Antibody mutations against a DUF1450 domain-containing protein

The target is a DUF1450 domain-containing protein from an unclassified Geomicrobium: MYPLVEFCMSNVAEGTHSVMEELSRDPNIDVVERGCLGQCTMCRDHRYARVEGKIIKSQQTDELIDDIYQYLEEEDWL

The starting antibody Fv, numbered sequentially along each chain, is: VH: EVQLEESGGGLVTPGGSLRLSCAASGYTFSYHRYSWVRQTPEKRLEWVAFINRESSIISYPDTVKGRFTISRDDAKNTLYLQMSSLQSEDTAMYYCTRIHLLSMDYWGRGTTLTVSS VL: QAVVTQESALTTSPGETVTLTCRSSTGDVADFRYANWVQEKPDHLFTGLIGAFNNRLAGVPVRFSGSLIGGKAALTITGAQTEDEAIYFCALDYKFRYVFGGGTKLTVL

A model of the two together, with the target as the first chain:
């Protein structure tokens, strides 16, 4: 069973598109775009994804993908 | 352009101590994770330390645990490796590496440590 | 701790396709899901090639690709060039720990 990483459409438009595309190349991660993750007030100030129900947020796009992989590794999804 | 430059290597007798430094430039140092890797005289690569962004996850192989300490100073864009109780098998070229996508994408040119009587 | 095994040497020619492999003594490489590939060129010049699940790292030519084949990690160079003559190391990642293979010397003649 592969871990689920969910991106908000608004956050993708604000800068996480490259993170979503990079993660989508990983065959062991299920990447999905959703309309809203309930975090709309943070979209302008943070980059985020929901990883197996946990909101992982970073201030910069460069941090986010590695924060996602760190969480996945800490929680034994990898 | 990403650049990593190690320094601080030298000749040390067994039981001695030494600190390696790695100066980073060309990118935002604080966004990234780092490791130290050594190449032995037999040309084998050995990972020796890892540190994440917040210094909240730090790991070592059993061969150096308790003797080596990785640390970072984000204000100075510098990674450190403090080594103590050095032994002859610690003789190697030491590289700092940047971690991205769980891998070592950029490497320095290395600094040599020789542990000899 | 796992022992990571690679071919000691391979020879190819410009324009040929060559595949380097990497396996673990303690299990199927796919169980760890990640193999990393690093190139060493003369005078201690190391660069990362392939990261998490076969992502090509920034600036790496498209002729380099990673895969998992038959319980091994594989690095394929499609259309090898003379500048690809180098030593190639794989590393297996598990919980922020890394184990390197012995490296494969690739000769391009």
């Amino acid at each position: 069973m592969y871990p689920l990483v969910e991106f908000c459409m608004s956050n993708v438009a604000e800068g996480t598109h490259s993170v979503m595309e990079e993660l989508s190349r990983d065959p062991n991660i299920d990447v999905v775009e959703r309309g809203c993750l309930g975090q709309c007030t943070m979209c302008r100030d943070h980059r985020y994804a929901r990883v197996e129900g946990k909101i992982i947020k970073s201030q910069q796009t460069d941090e986010l993908i590695d924060d996602i992989y760190q969480y996945l590794e800490e929680e034994d999804w990898l | 352009e990403v650049q990593l430059e190690e320094s601080g290597g030298g000749l040390v007798t067994p039981g001695g101590s030494l600190r390696l430094s790695c100066a980073a430039s060309g990118y935002t140092f604080s966004y990234h994770r780092y490791s130290w890797v050594r190449q032995t005289p037999e040309k084998r690569l050995e990972w020796v330390a890892f540190i994440n962004r917040e210094s909240s996850i730090i790991s070592y192989p059993d061969t150096v645990k308790g003797r080596f300490t990785i640390s970072r100073d984000d204000a100075k864009n510098t990674l450190y490796l403090q080594m103590s109780s050095l032994q002859s098998e610690d003789t190697a070229m030491y590289y700092c590496t940047r971690i991205h996508l769980l891998s070592m994408d950029y490497w320095g040119r290395g600094t040599t440590l020789t542990v000899s009587s | 701790q796992a022992v990571v095994t690679q071919e000691s040497a391979l020879t190819t020619s410009p324009g040929e396709t060559v595949t380097l492999t990497c396996r673990s003594s303690t299990g199927d490489v796919a169980d760890f899901r990640y193999a990393n590939w690093v190139q060493e060129k003369p005078d201690h010049l190391f660069t990362g090639l392939i990261g998490a699940f076969n992502n090509r790292l920034a600036g790496v030519p498209v002729r380099f690709s990673g895969s998992l084949i038959g319980g091994k990690a594989a690095l394929t160079i499609t259309g090898a060039q003379t500048e690809d003559e180098a030593i190639y190391f794989c590393a297996l990642d598990y919980k922020f720990r890394y184990v390197f293979g012995g490296g494969t010397k690739l000769t391009v003649l």

All the structures and binding outcomes here are computed predictions, not measurements.

We begin with H:L102->K, writing H: for the heavy chain, L: for the light chain and no prefix for the target. This leucine in CDR-H3 rests against Y69. The predicted consequence of the mutation is that binding worsens. The lysine mutant cannot be placed reliably on the target. Presumably an aromatic ring is better served by a nonpolar neighbour than by a charged one, so the starting design remains the running best.

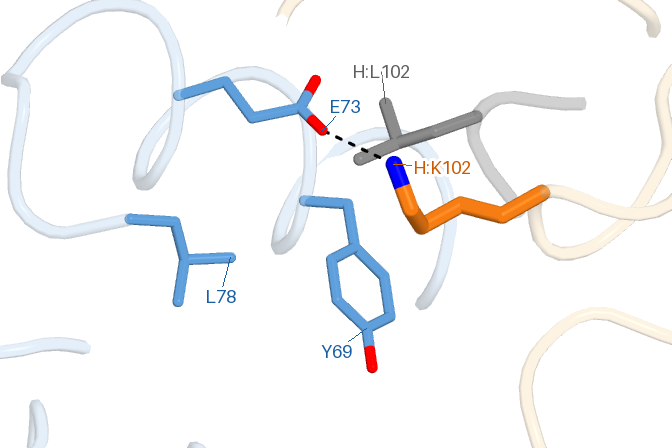
H:L102->K near Y69, E73 and L78, with the old side chain in gray, the new one in orange and target residues in blue. Only one of the repeated predictions is pictured each time, with dashes for its possible hydrogen bonds; a bond that most other predictions lack is treated as absent in the text.

Next is L:F96->H in CDR-L3. The phenylalanine lies against Q70, E73 and E74, and its backbone hydrogen-bonds to E73. The mutation is predicted to be binding-neutral. Histidine replaces those contacts with a hydrogen bond to E74, apparently an even trade. We keep the phenylalanine.

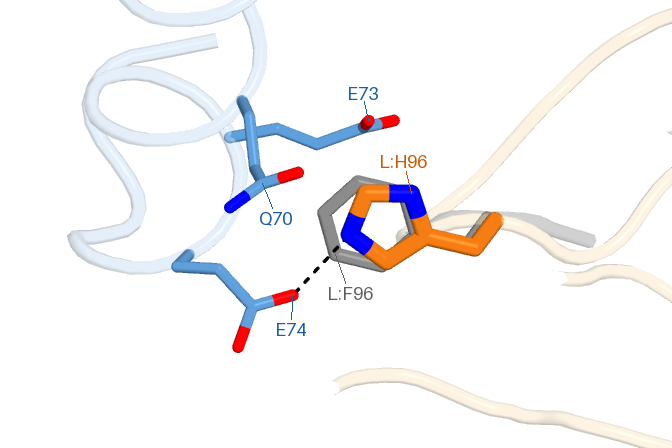
L:F96->H with the target's Q70, E73 and E74.

In CDR-L1 we try L:Y34->W. The tyrosine hydrogen-bonds to D26 and nestles against Y69 and L78. The modelled complex with this mutant holds together far less tightly than with the running best. No dependable pose emerges. Tryptophan is still aromatic, but it is bulkier and lacks the hydroxyl, so it probably cannot reproduce the tyrosine's fit.

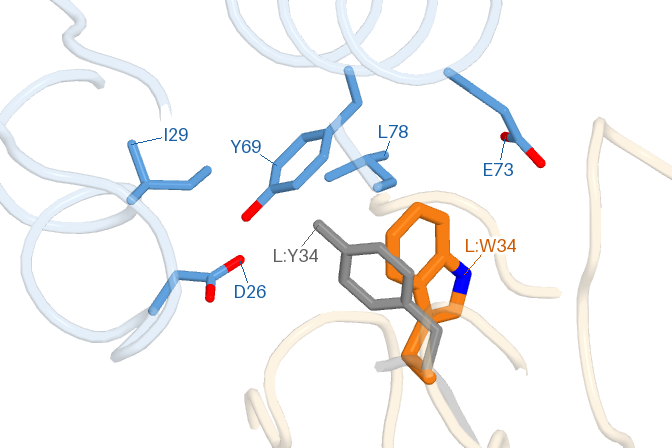
L:Y34->W laid onto the earlier design's pose, with D26, Y69 and L78.

L:Y34->D changes the same tyrosine, the partner of D26, Y69 and L78. The prediction flags this one as probably much looser than the running best. Again the pose is uncertain. Aspartate removes the ring and would bring negative charge toward D26. Together, the two substitutions suggest that this site wants both a ring of the right size and a well-placed hydrogen-bond donor.

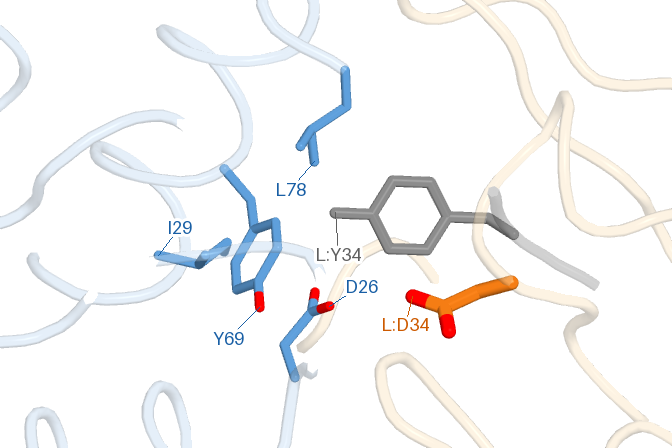
L:Y34->D with D26, I29, Y69 and L78.

Now take H:R53->F in CDR-H2, where the arginine leans on E63 and forms a salt bridge with D67. Here's the deal with this mutant: it is expected to bind the target far worse. The model finds no trustworthy arrangement. A phenyl ring has nothing to offer a carboxylate in place of positive charge, which is the likely trouble.

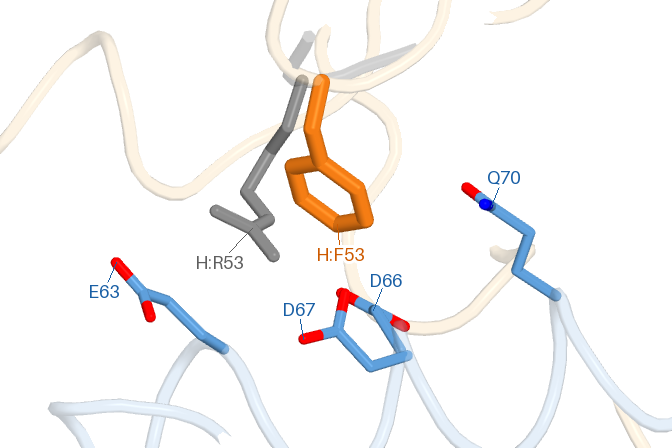
H:R53->F laid onto the earlier design's pose, with E63, D66, D67 and Q70.

Over in CDR-L2, L:F53->A trims a phenylalanine that lies across D26, P27 and N28. Here the computed consequence is that binding improves. Alanine still touches D26, and elsewhere H:H100 now packs against D66. The large ring may have been a poor fit for this polar loop, and removing it may let the antibody settle closer. This mutant becomes the running best, and we carry L:A53 forward.

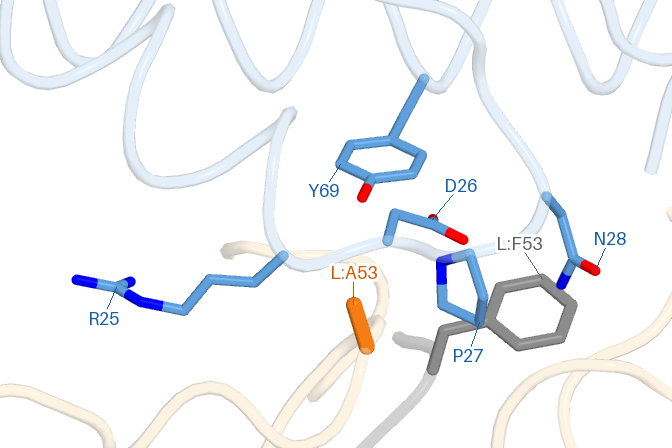
L:F53->A with the target's R25, D26, P27 and N28.

On that background, H:L102->V shortens the leucine that rests on Y69. It is a predicted loss for binding. Valine still meets Y69, its backbone hydrogen-bonds to D66, and CDR-L2 picks up contacts with E22 and R25. But H:H100 loses its packing on D66, H:L101 leaves Y69, and L:F96 leaves E74. With lysine also unfavorable, the position seems to want leucine's reach as well as its nonpolar character.

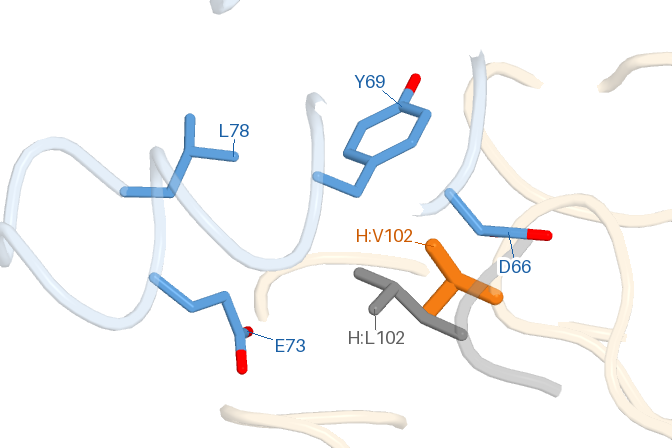
H:L102->V with D66, Y69, E73 and L78.

H:E54->Y replaces a CDR-H2 glutamate that sits close to D67, one negative charge beside another. The complex with this mutant is predicted to be far weaker than with the running best, and it has no reliable pose. We might expect relieving a repulsion to help, so the contacts do not explain this result.

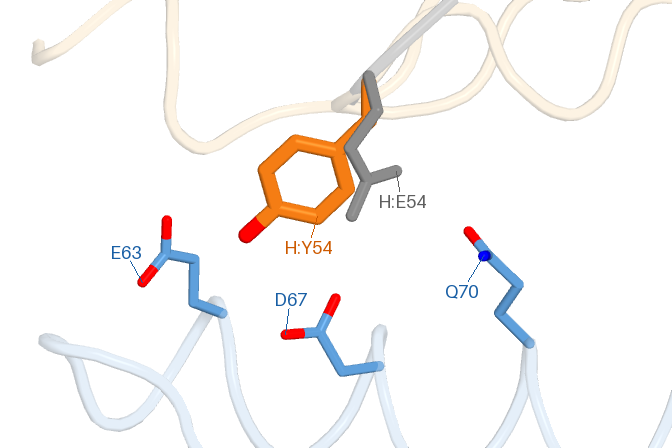
H:E54->Y laid onto the earlier design's pose, with E63, D67 and Q70.

Next door is H:R53->K. In the running best, this arginine packs against E63 and forms salt bridges with both E63 and D67. The prediction flags the mutant as probably tighter. Lysine keeps all of those interactions, while H:Y31 gains packing against Q59, H:R33 against Q70 and H:L102 against E73. The slimmer side chain plausibly supplies the charge that phenylalanine lacked while letting its neighbours seat more snugly. The new running best carries both H:K53 and L:A53.

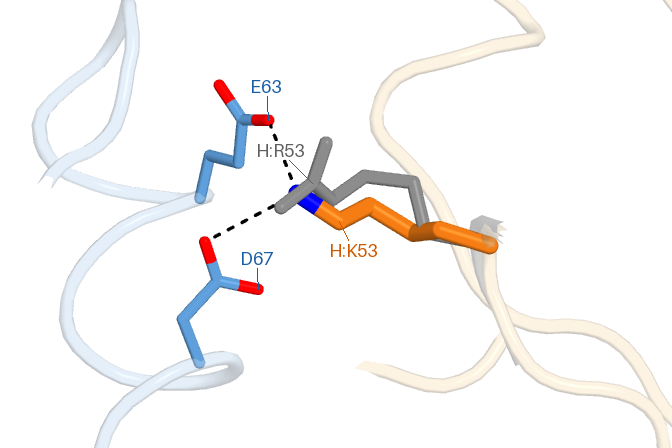
H:R53->K with the target's E63 and D67.

We turn to L:N55->S in CDR-L2. The asparagine touches E22 and hydrogen-bonds both to its backbone and to R25. The story with this mutant is that it should, by the prediction, bind about the same. Serine hydrogen-bonds to E22 but lets go of R25, and H:K53 loses its packing against E63. A smaller polar residue seems adequate here, though it offers no reason to switch.

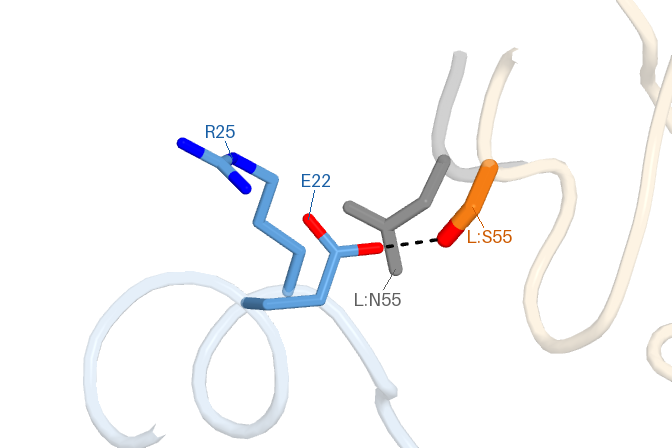
L:N55->S with the target's E22 and R25.

L:F96->H now comes up on the current background, where the phenylalanine lies against Q70 and E73. The modelled consequence is that binding holds. As before, histidine hydrogen-bonds to E74 instead. Seeing this on two backgrounds strengthens the inference that either ring will serve, and the phenylalanine stays.

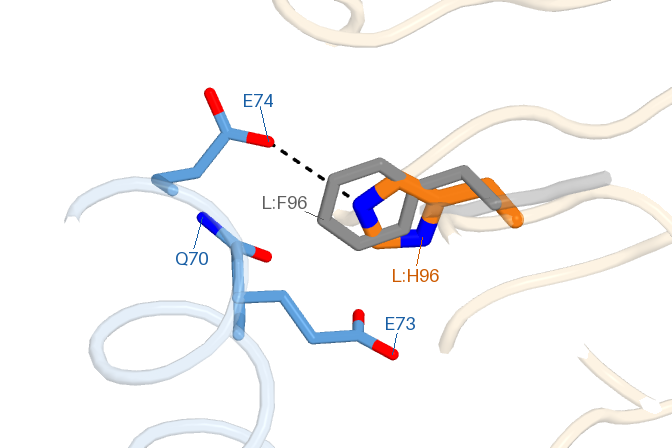
L:F96->H with Q70, E73 and E74 drawn.

With L:N54->L we change a CDR-L2 asparagine whose backbone hydrogen-bonds to R25. This mutation is computed to be binding-neutral. Leucine packs against R25 instead, while H:K53 loses packing with E63, H:L102 with E73 and L:A53 with D26. The new nonpolar contact may offset those losses, and the running best is unchanged.

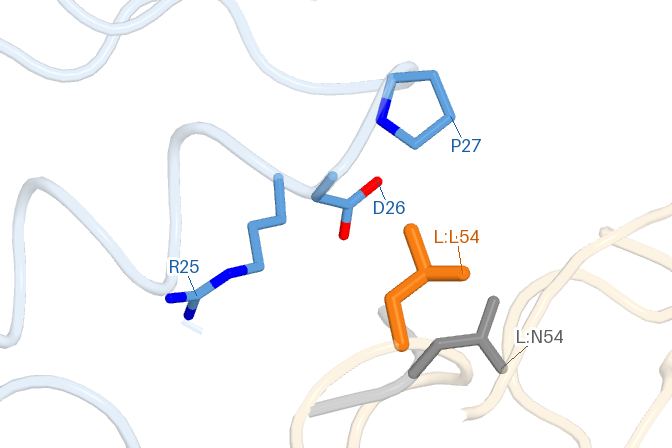
L:N54->L with R25, D26 and P27.

H:K53->D reverses the charge of the lysine that bridges to E63 and D67. The predicted complex binds far less tightly than the running best. Aspartate now faces both acidic residues with a charge like their own, and a hydrogen bond gained between H:N52 and Q70 does not rescue it. The series points to charge as the requirement: lysine and arginine suit this patch, while phenylalanine and aspartate do not.

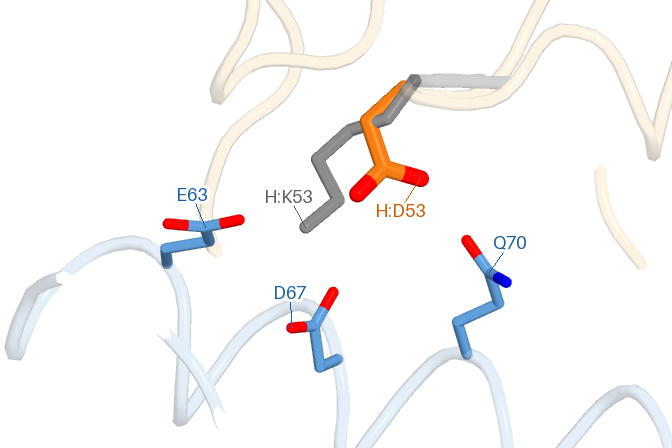
H:K53->D with E63, D67 and Q70.

Then comes H:E54->S, at a glutamate that only grazes Q70 in the running best. The calculation flags it as probably much looser, and cannot settle on a pose. Serine is small, so bulk alone is unlikely to account for the failures at this position. The faint contact with Q70 does not account for them either.

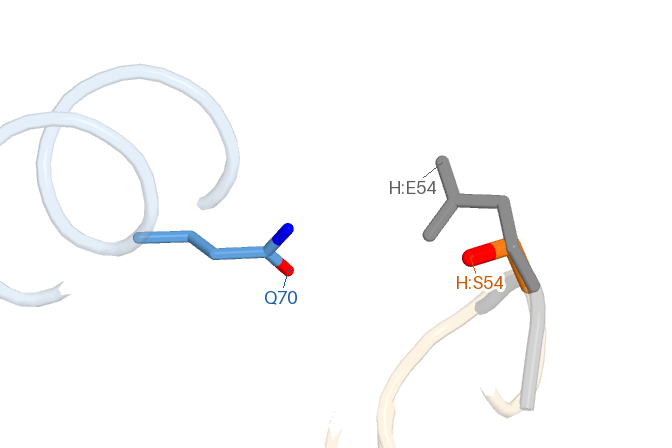
H:E54->S laid onto the earlier design's pose, with Q70.

Back in CDR-H3, we have H:H100->Y. The histidine sits against D62 and D66 and hydrogen-bonds to D66. Here's how this mutant fares: it is predicted to bind the target worse. Tyrosine reaches out to hydrogen-bond with E22 and packs against D62 and I65, but it gives up D66. The longer ring appears to overshoot the partner that histidine engages.

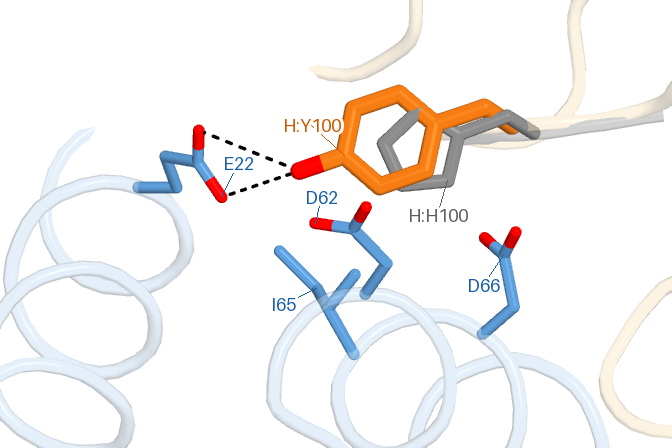
H:H100->Y with E22, D62, I65 and D66.

L:R33->I alters a CDR-L1 arginine that lies against L78, the target's terminal residue. The expected consequence is that binding holds steady. Isoleucine touches P27 instead, and H:K53 loses its packing against E63. The arginine makes no salt bridge in the running best, which may be why its charge is dispensable. We do not adopt the change.

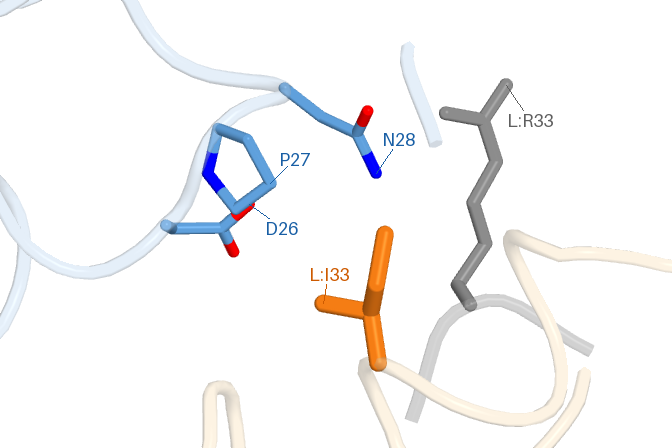
L:R33->I with the old binder laid onto the new pose, showing D26, P27 and N28.

H:E54->V puts a branched, nonpolar side chain in place of the glutamate that brushes Q70. It is a large predicted loss for binding, with no convincing pose. Aromatic, small polar and aliphatic replacements have all fared badly. Perhaps the glutamate supports the loop's shape or positions nearby positive side chains, but its contacts with the target leave the matter unexplained.

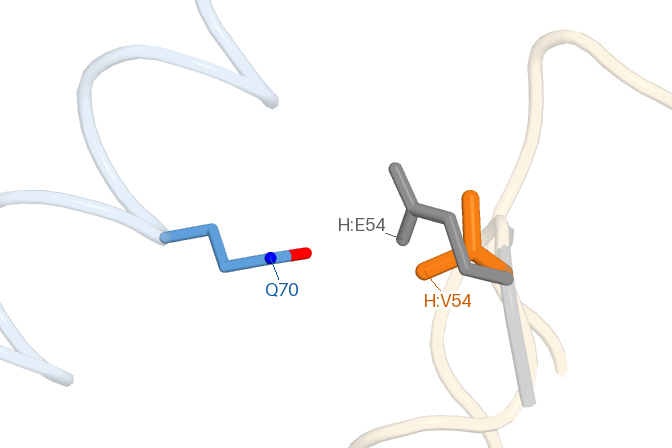
H:E54->V laid onto the earlier design's pose, with Q70.

H:H100->K replaces the histidine that packs against D62 and D66 and hydrogen-bonds to D66. In the model, this complex binds far less tightly than the running best. Yet lysine forms a salt bridge with D66 and a hydrogen bond to the backbone of D62. What goes is the histidine's packing, along with that of H:K53 against E63. Taken with the tyrosine mutant, this suggests that a compact ring fitted against D66 matters more here than a full positive charge.

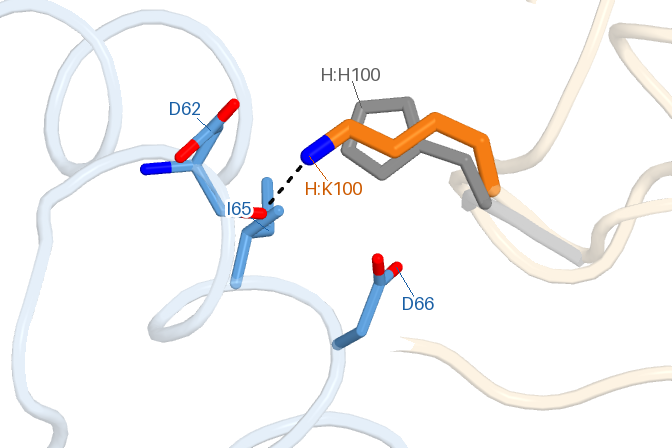
H:H100->K with D62, I65 and D66.

The best design overall therefore carries L:F53->A and H:R53->K. It is predicted to bind far better than the starting antibody, and its interface is modelled with confidence.

Its sequence is: VH: EVQLEESGGGLVTPGGSLRLSCAASGYTFSYHRYSWVRQTPEKRLEWVAFINKESSIISYPDTVKGRFTISRDDAKNTLYLQMSSLQSEDTAMYYCTRIHLLSMDYWGRGTTLTVSS VL: QAVVTQESALTTSPGETVTLTCRSSTGDVADFRYANWVQEKPDHLFTGLIGAANNRLAGVPVRFSGSLIGGKAALTITGAQTEDEAIYFCALDYKFRYVFGGGTKLTVL

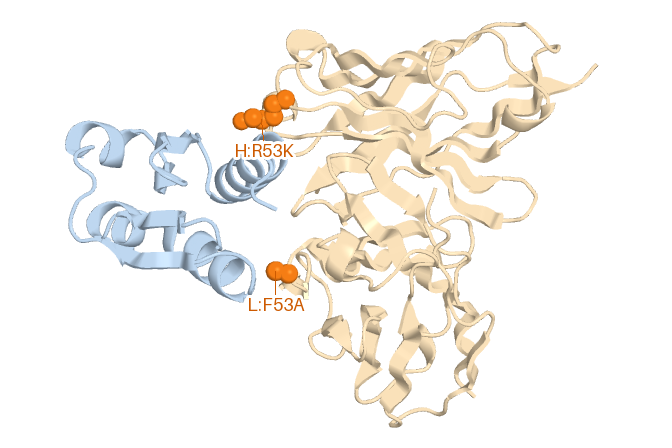
The whole final complex, with the target in pale blue, the binder in pale orange and the side chains that differ from the start as orange spheres.

So what does this target want? The predictions favor a binder that meets the acidic helix running from D62 to E74 with carefully placed positive charge. H:53 wants a basic side chain for E63 and D67, with lysine preferred to arginine. H:R33 also pairs with D67 and hydrogen-bonds to Q70, though it was never varied. Charge is no universal remedy, however: H:100 favors histidine against D62 and D66, and H:102 favors leucine against Y69 and E73.

On the light chain, the predictions favor tyrosine at L:34, where it joins a hydrogen bond to D26 with packing against Y69 and L78. At L:53, beside R25 and D26, they favor a small alanine over phenylalanine. There is more freedom at L:33, L:54, L:55 and L:96, where the substitutions tried leave predicted binding about the same.

The changes to avoid, on these predictions, are an acidic or aromatic residue at H:53, tryptophan or aspartate at L:34, lysine or tyrosine at H:100, and lysine or valine at H:102. The predictions also favor leaving H:E54 alone, even though it makes so little contact with the target.